# Side chains and strand pairing in a minibinder for a phage protein

This site poses a mixed chemical problem. It offers a strand whose backbone can make hydrogen bonds, a cluster of aromatic and aliphatic side chains, and several charged groups, so a binder must complement polar and nonpolar surfaces at once. The target is an HK97 gp10 family phage protein from Actinomycetes.

Target sequence: MPTYETLPRFAADLDRLTLEQRRKFRQTVAAFVEDLRAGGRFRAGLRVKRVQRATGIYELTWSMGTGPAGRATWQYGPARRPDTPHVIWRRIGTHDILTGP

Starting minibinder, 85 residues: NNESEGLELETEIRVIGDFVAEDDDDDVNPLAALAYAAAEGELLSRTVRRSRDGRAISVTKTFRAPSGRYVVILTETLRERPRRQ

A model of the two together, with the target as the first chain:
């Protein structure tokens, strides 16, 4: 099973979301983890892509229900278990996080 | 009131674990994870570090969640403000 960690800024970003927005993110994470376990070829609906001018940082897109679409930035980190992907969650919010991914 | 005592407290929270939320609905929510792990979990370690200039001290605590599937790392830093001329 893939492992994860969160940066301190991710915790601060999450605090700005509503409870419902966080629940929708968790549903999106379930799909993300499924694709990550299957080799890291992410389904189109996640809109995983590289962040411009931020080497090694990726974004994904998710529906927060109301308002603009959610964005989360992440990167691969050093494996914590052999042959197991490790994800570092960096930022979460709207497109505005891309000024400081 | 100038209560500038020259000290600032900063708090940082990290969560590290498996992408398994069967025992925890908020495994991607570090604030909820901290509250739960601090109240119901086990303190694994406490580390004190000082900055080289002596103006900051950080205490890092690591809590294991009761499920055992993630840890929450809390760092609290007490920092002196730079002295002005």
């Amino acid at each position: 099973m893939p492992t994860y960690e969160t940066l301190p800024r991710f915790a601060a970003d999450l605090d700005r979301l509503t409870l419902e927005q966080r629940r929708k993110f968790r549903q999106t994470v379930a799909a993300f983890v499924e694709d990550l376990r299957a080799g890291g070829r992410f389904r189109a609906g996640l809109r995983v892509k590289r962040v411009q001018r931020a080497t090694g940082i990726y974004e994904l897109t998710w529906s927060m229900g109301t308002g603009p679409a959610g964005r989360a930035t992440w990167q691969y980190g050093p494996a914590r278990r052999p042959d197991t992907p490790h994800v570092i969650w960096r930022r979460i919010g709207t497109h505005d996080i891309l000024t400081g991914p | 009131n100038n209560e500038s005592e020259g000290l600032e407290l900063e708090t940082e929270i990290r969560v590290i674990g498996d992408f398994v939320a069967e025992d925890d609905d908020d495994d991607v929510n570090p604030l909820a994870a901290l509250a739960y792990a601090a109240a119901e979990g086990e303190l694994l370690s406490r580390t004190v570090r000082r900055s080289r200039d002596g103006r900051a001290i950080s205490v890092t605590k690591t809590f294991r969640a009761p499920s055992g599937r993630y840890v929450v790392i809390l760092t609290e830093t007490l920092r002196e403000r730079p002295r002005r001329q």

All structures and binding effects here come from computation, not from experiment.

In the starting model, the binder's first strand pairs with the target strand carrying Y4 and T6, the following loop meets the hydrophobic cluster, and the binder's second helix rests against target A11, L14 and D15. Each candidate is made from the best design so far, called the parent, and compared with it. Mutations always refer to the binder.

## D18W

Problem: Does the D18W candidate, altered in the first strand, retain less affinity than the parent?

Solution: Yes, it is predicted to retain less. Binder D18 forms a salt bridge with target R81, which a bulky, neutral tryptophan cannot reproduce. That loss is a plausible cause, although the candidate cannot be placed reliably on the target. The parent stays.

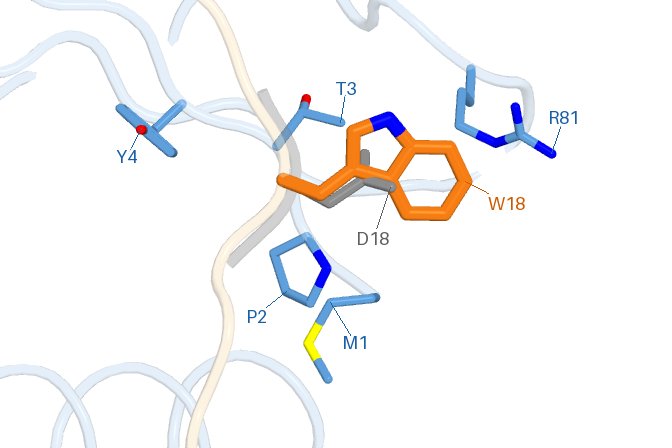
D18W beside target M1, Y4 and R81, with the old side chain gray, the new one orange and target residues blue. Only one of the repeated predictions is pictured each time, with dashes for its possible hydrogen bonds; the text counts only contacts that most of the models share.

## V15P

Problem: A colleague thinks that V15P, in the same strand, binds more poorly than the parent. Is that true?

Solution: Yes, predicted binding is far poorer. Binder V15 lies against target Y4 and hydrogen-bonds through its backbone to target T6. No dependable arrangement emerges with proline, which lacks an amide hydrogen and probably disrupts the strand pairing. Valine is kept.

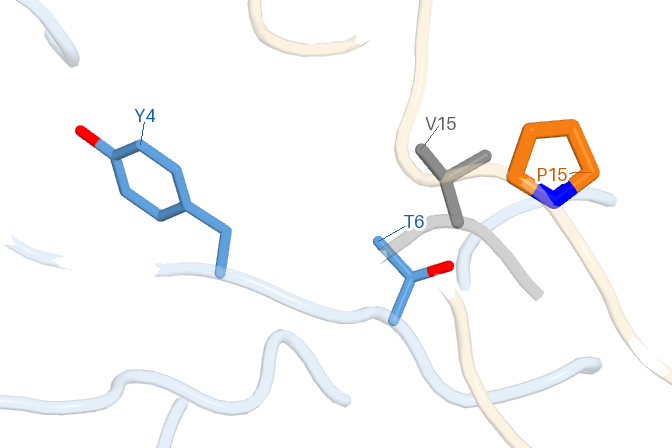
V15P next to target Y4 and T6.

## F19I

Problem: What would you expect the loop mutation F19I to do to binding, if anything?

Solution: It is expected to weaken it greatly. Binder F19 nestles among target M1, P2, T3, Y4, V29, V33, V87 and W89, with a backbone hydrogen bond to P2. Isoleucine's contacts are uncertain, but its shorter, branched shape probably cannot fill the space of a flat ring. It is not kept.

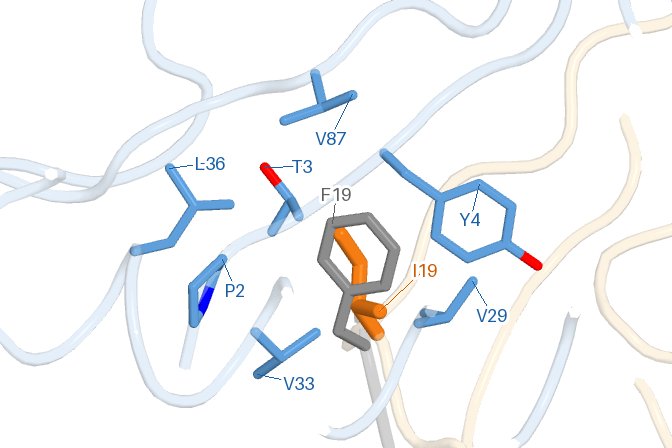
F19I among target Y4, V29, V33, L36 and V87.

## I16A and L31F

Problem: Do I16A in the first strand and L31F in the second helix compromise binding?

Solution: Yes, severely in the prediction, and both are dropped. Binder I16 rests against target E5 and R80, and binder L31 against target D15. Alanine would give up most of the packing at position 16, but without a trustworthy model of this complex, neither mutation can take the blame alone.

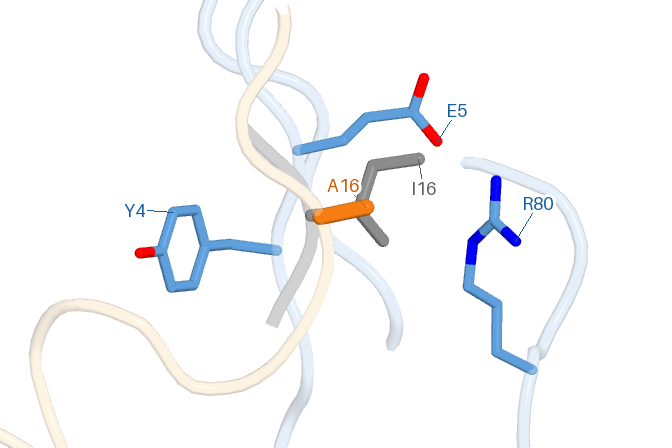
I16A laid onto the parent's pose, near target Y4, E5 and R80.

## E12D

Problem: Does E12D, in the first strand, strengthen the binder's hold?

Solution: No, computed binding stays roughly where it was. Aspartate keeps both glutamate's charge and its contact with target P8, suggesting that the extra length matters little. Binder V28 also gains a contact with target Y4, to no evident benefit. The parent is unchanged.

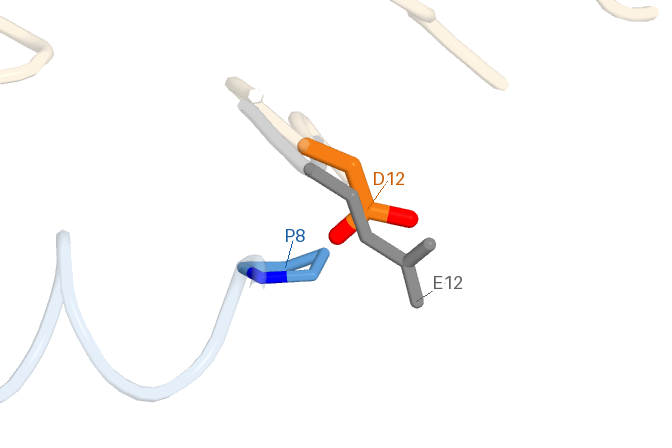
E12D beside target P8.

## D25H and D26S

Problem: With D25H and D26S in its first helix, does the binder retain less affinity?

Solution: No, predicted affinity is about the same. Neither aspartate engages the target steadily. Nor does the new histidine, while the serine only grazes target R26. Little seems to be lost or gained, and neither mutation is carried forward.

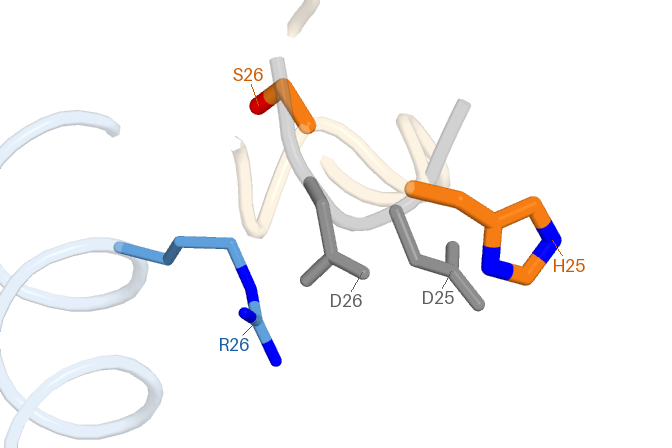
D25H and D26S with target R26.

## R14K and D18A

Problem: Is a colleague justified in thinking that R14K with D18A, both in the first strand, binds more poorly?

Solution: Yes, modelled binding is much poorer, and the parent stands. Binder R14 forms a salt bridge with target E5 and leans on target P8, while binder D18 pairs with target R81. Lysine keeps its charge with a different geometry, and alanine has no charge to offer. Either change could matter, and the new contacts are unresolved.

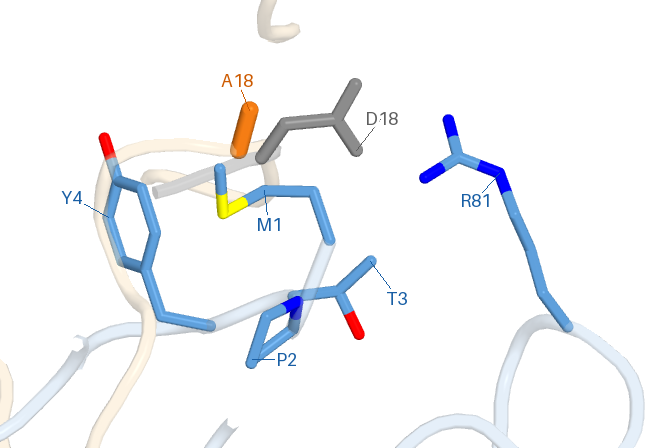
D18A laid onto the parent's pose, near target M1, Y4 and R81.

## F19Y

Problem: What effect on binding would you expect from F19Y in the loop?

Solution: The prediction is weaker binding. Tyrosine preserves the ring that sits among target Y4, V29, V33 and W89, but adds a hydroxyl that may be costly to bury. Its placement is uncertain, though keeping the ring could explain why it suffers less than isoleucine. Phenylalanine stays.

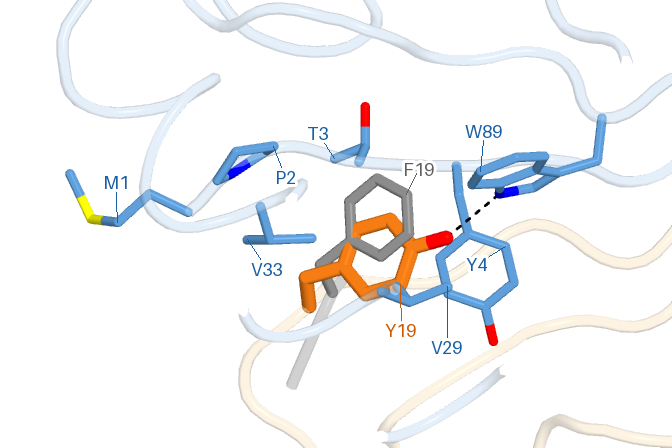
F19Y among target Y4, V29, V33 and W89.

## E12I and D27E

Problem: Does combining E12I in the first strand with D27E in the first helix compromise binding?

Solution: Yes, it is predicted to, and the pair is set aside. In the parent, binder E12 touches target P8 and binder D27 has no steady partner. The candidate has no reliable bound arrangement, and these contacts do not explain the decline.

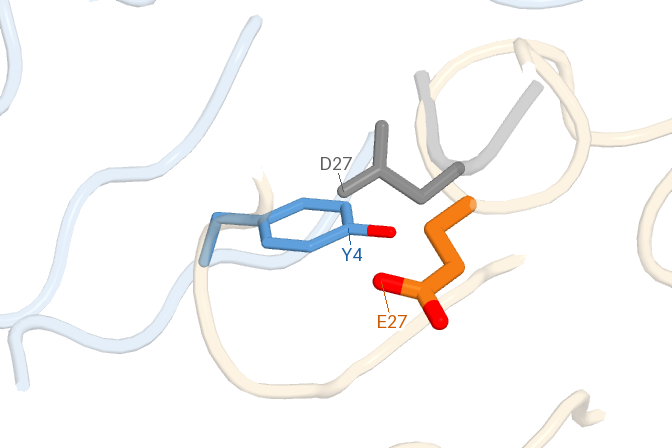
D27E near target Y4.

## V15F and D25Q

Problem: Do V15F in the first strand and D25Q in the first helix strengthen the hold?

Solution: No, computed binding gets far weaker, so neither is kept. Binder V15 sits by target Y4 and T6, where a large ring might crowd the paired strands. Binder D25 makes no lasting contact, so V15F is the likelier cause, but it is not tested alone and the new geometry is uncertain.

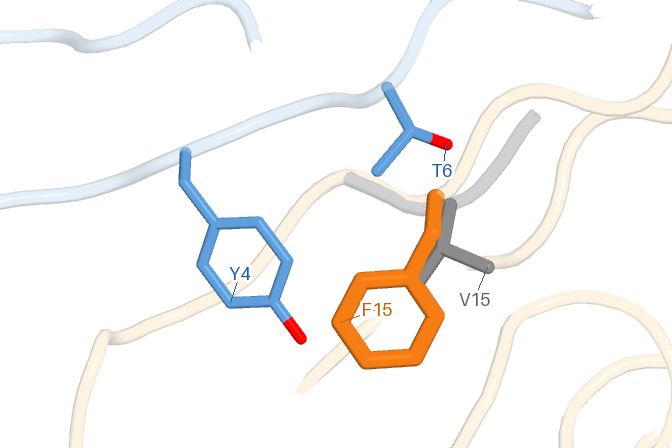
V15F beside target Y4 and T6.

## I13V and L31E

Problem: Does the candidate with I13V in the first strand and L31E in the second helix retain less affinity?

Solution: No, it retains about the same predicted affinity. Binder I13 brushes target T6, L7, P8 and A11, and valine still brushes the last two. Binder E31 replaces leucine's packing against target D15 with a nearby like charge, which may be tolerated because water screens it. The parent remains.

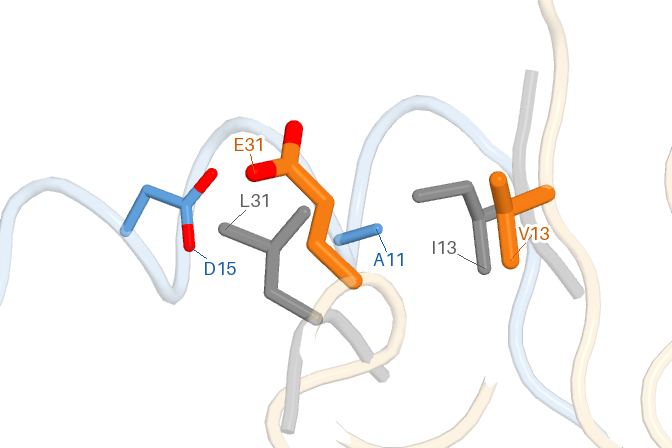
I13V and L31E with target A11 and D15.

## I13E

Problem: A colleague suspects that the strand mutation I13E binds more poorly than the parent. Do you agree?

Solution: Yes, by a wide margin in the prediction. Binder I13 makes only glancing contact with target T6, L7, P8 and A11, which hardly explains so large an effect. The candidate cannot be positioned with confidence, but a charge may be unwelcome in these largely nonpolar surroundings. Isoleucine stays.

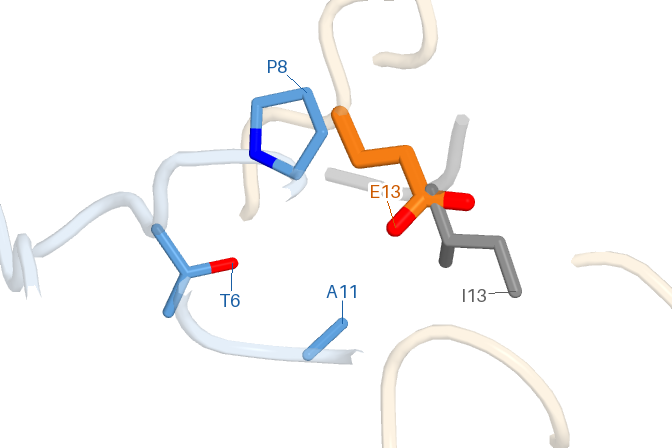
I13E near target T6, P8 and A11.

## I16S

Problem: How would you expect I16S, in the first strand, to affect binding?

Solution: It is expected to weaken it sharply, and it is dropped. Binder I16 lies against target E5 and R80, whose charged tips sit on hydrocarbon stems. Serine's contacts are undetermined, but it is probably too small and polar to cover those stems, which also fits the result for the I16A pair.

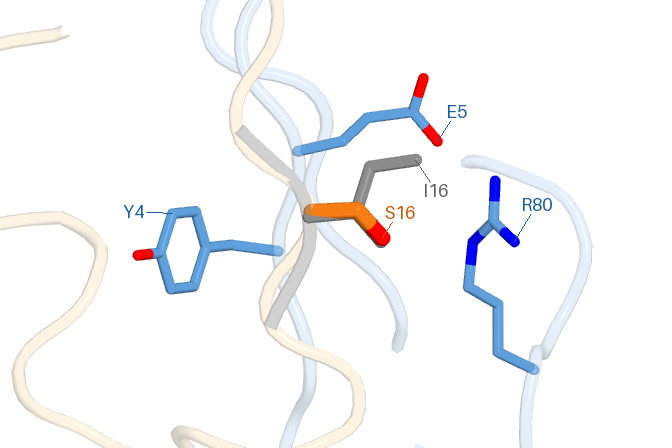
I16S laid onto the parent's pose, with target Y4, E5 and R80.

## F19A

Problem: Does the loop mutation F19A compromise binding relative to the parent?

Solution: Yes, modelled binding is badly compromised, and no convincing complex forms. A methyl group presumably leaves empty the space that phenylalanine fills between target Y4, V29, V33 and W89. The parent keeps F19.

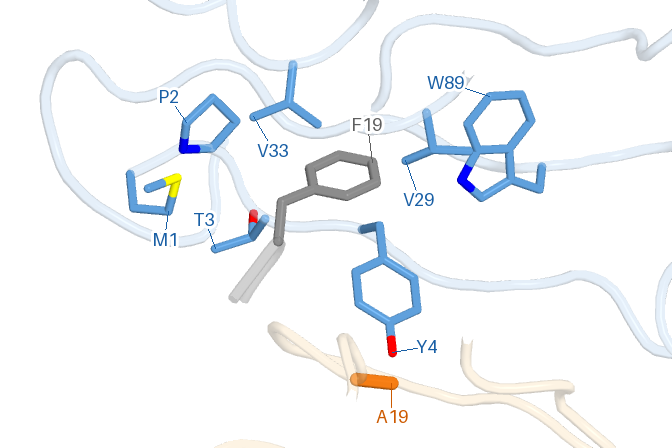
F19A laid onto the parent's pose, among target Y4, V29, V33 and W89.

## D27P and P30L

Problem: Do D27P in the first helix and P30L in the second strengthen binding?

Solution: No, predicted binding hardly moves. Binder L30 covers target A11 and L14, as P30 does in the parent. The new P27 only skims target Y4, and binder D26 gains a contact with target R26. These small changes bring no clear advantage, and the parent stands.

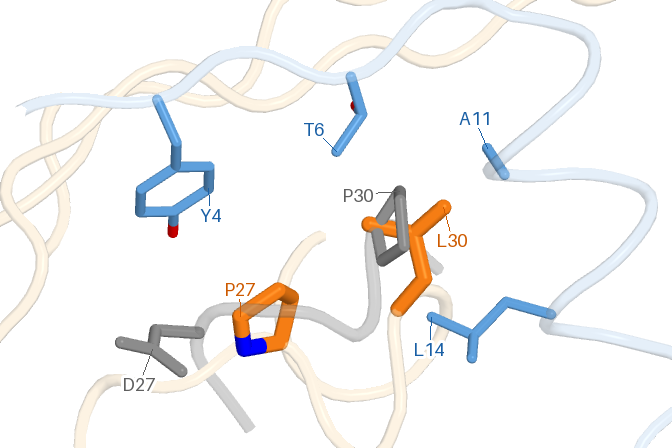
D27P and P30L with target Y4, T6, A11 and L14.

## D27M

Problem: Does the D27M candidate, altered in the first helix, retain less affinity than the parent?

Solution: No, it is predicted to hold far more. Aspartate has no steady partner here, whereas methionine reaches target Y4, F25, V29 and W89. Its long, flexible, nonpolar side chain probably buries hydrophobic surface that a charged residue or a compact proline covers poorly. This candidate becomes the parent.

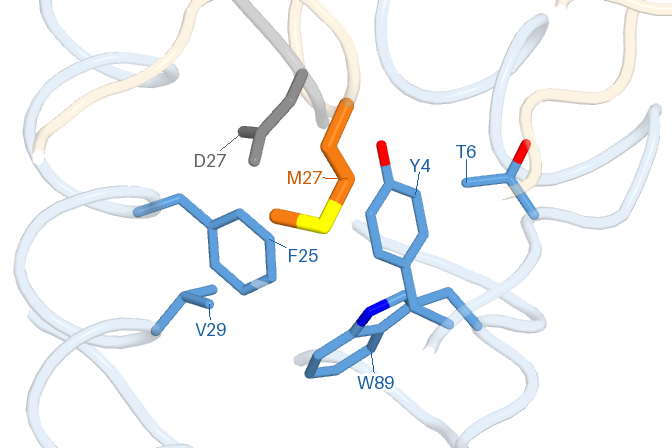
D27M among target Y4, T6, F25, V29 and W89.

## I13H

Problem: Is it true, as a colleague suggests, that adding I13H to the first strand gives poorer binding?

Solution: Yes, the prediction agrees. Histidine keeps faint contacts with target L7, P8 and A11 and loses the one with T6. That small difference explains little, but alongside the valine and glutamate candidates it suggests a preference for an aliphatic side chain. I13H is not kept.

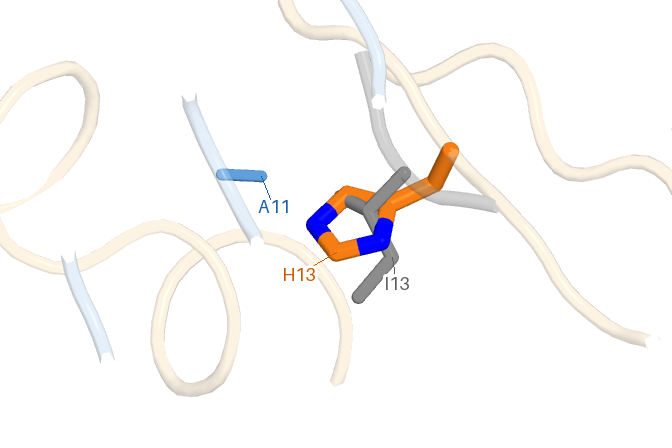
I13H beside target A11.

## D24I

Problem: What, if anything, should D24I in the first helix do to binding?

Solution: It is predicted to strengthen it. Binder D24 makes a backbone hydrogen bond with target R26, whereas isoleucine lies against target R26, V29 and A30, plausibly extending the nonpolar patch beside binder M27. Elsewhere, binder F19 trades target M1 for F32 and L36, and binder D18 picks up M1. D24I joins D27M in the parent.

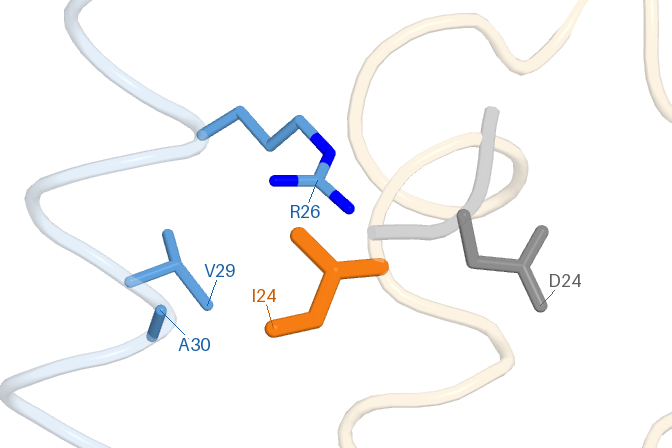
D24I with target R26, V29 and A30.

## D23S and L31R

Problem: Do D23S in the first helix and L31R in the second compromise binding?

Solution: No, together they improve predicted binding, and both are kept. Binder S23 hydrogen-bonds to target Y4, including through backbone, where D23 has no steady contact. Binder R31 rests against target D15 and forms a salt bridge with it, whereas this parent's leucine scarcely reaches it. Either mutation could account for the gain.

Nearby contacts shift too. Binder F19 regains target M1 but loses F32, binder M27 adds target T6, and binder A21 gains a backbone hydrogen bond to target R26. Binder I24 and D25 lose their packing against target A30 and R26, respectively.

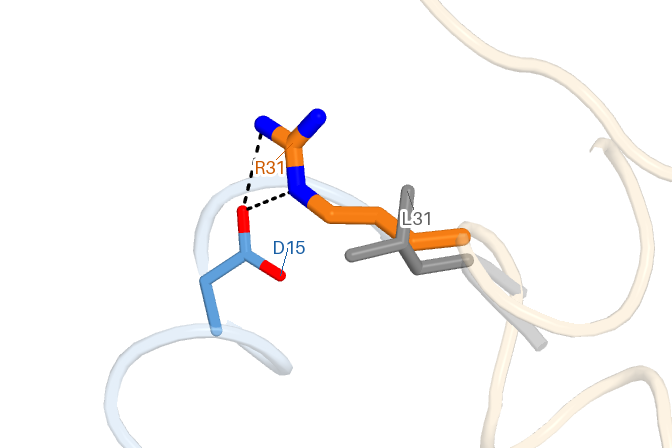
L31R beside target D15.

## The resulting design

The best design overall carries D23S, D24I, D27M and L31R. It is predicted to bind far better than the start, with a confidently modelled interface.

Final sequence: NNESEGLELETEIRVIGDFVAESIDDMVNPRAALAYAAAEGELLSRTVRRSRDGRAISVTKTFRAPSGRYVVILTETLRERPRRQ

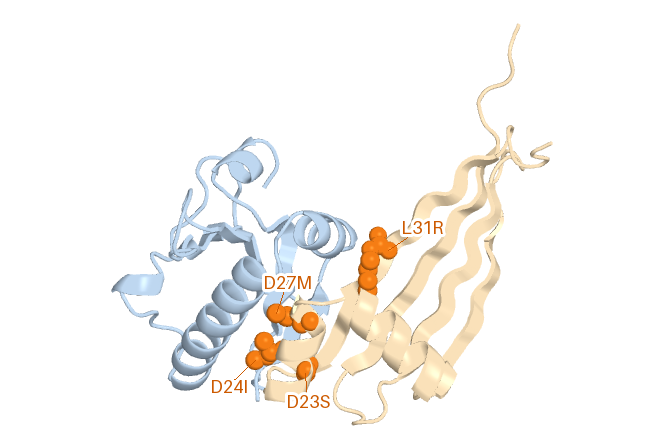
The whole final complex, with the target pale blue, the binder pale orange and side chains that differ from the start as orange spheres.

## What this target wants from a binder

The predictions favor a strand that pairs through binder V15 and G17 with target T6 and Y4. Along it, they favor an aliphatic residue at 13, compact valine at 15 and substantial nonpolar bulk at 16, with binder R14 and D18 opposite target E5 and R81.

The target's hydrophobic cluster is best served by phenylalanine at binder position 19, methionine at 27 and isoleucine at 24, with methionine giving the largest computed gain. Serine at 23 and arginine at 31 are favored as a pair, supplying polar partners for target Y4 and D15. Binder positions 25, 26 and 30 appear more tolerant.

The predictions argue against proline, and probably a large ring, at 15, against glutamate or histidine at 13, and against a small side chain at 16. They also disfavor giving up the aspartate at 18, or replacing the ring at 19 with something smaller or more polar.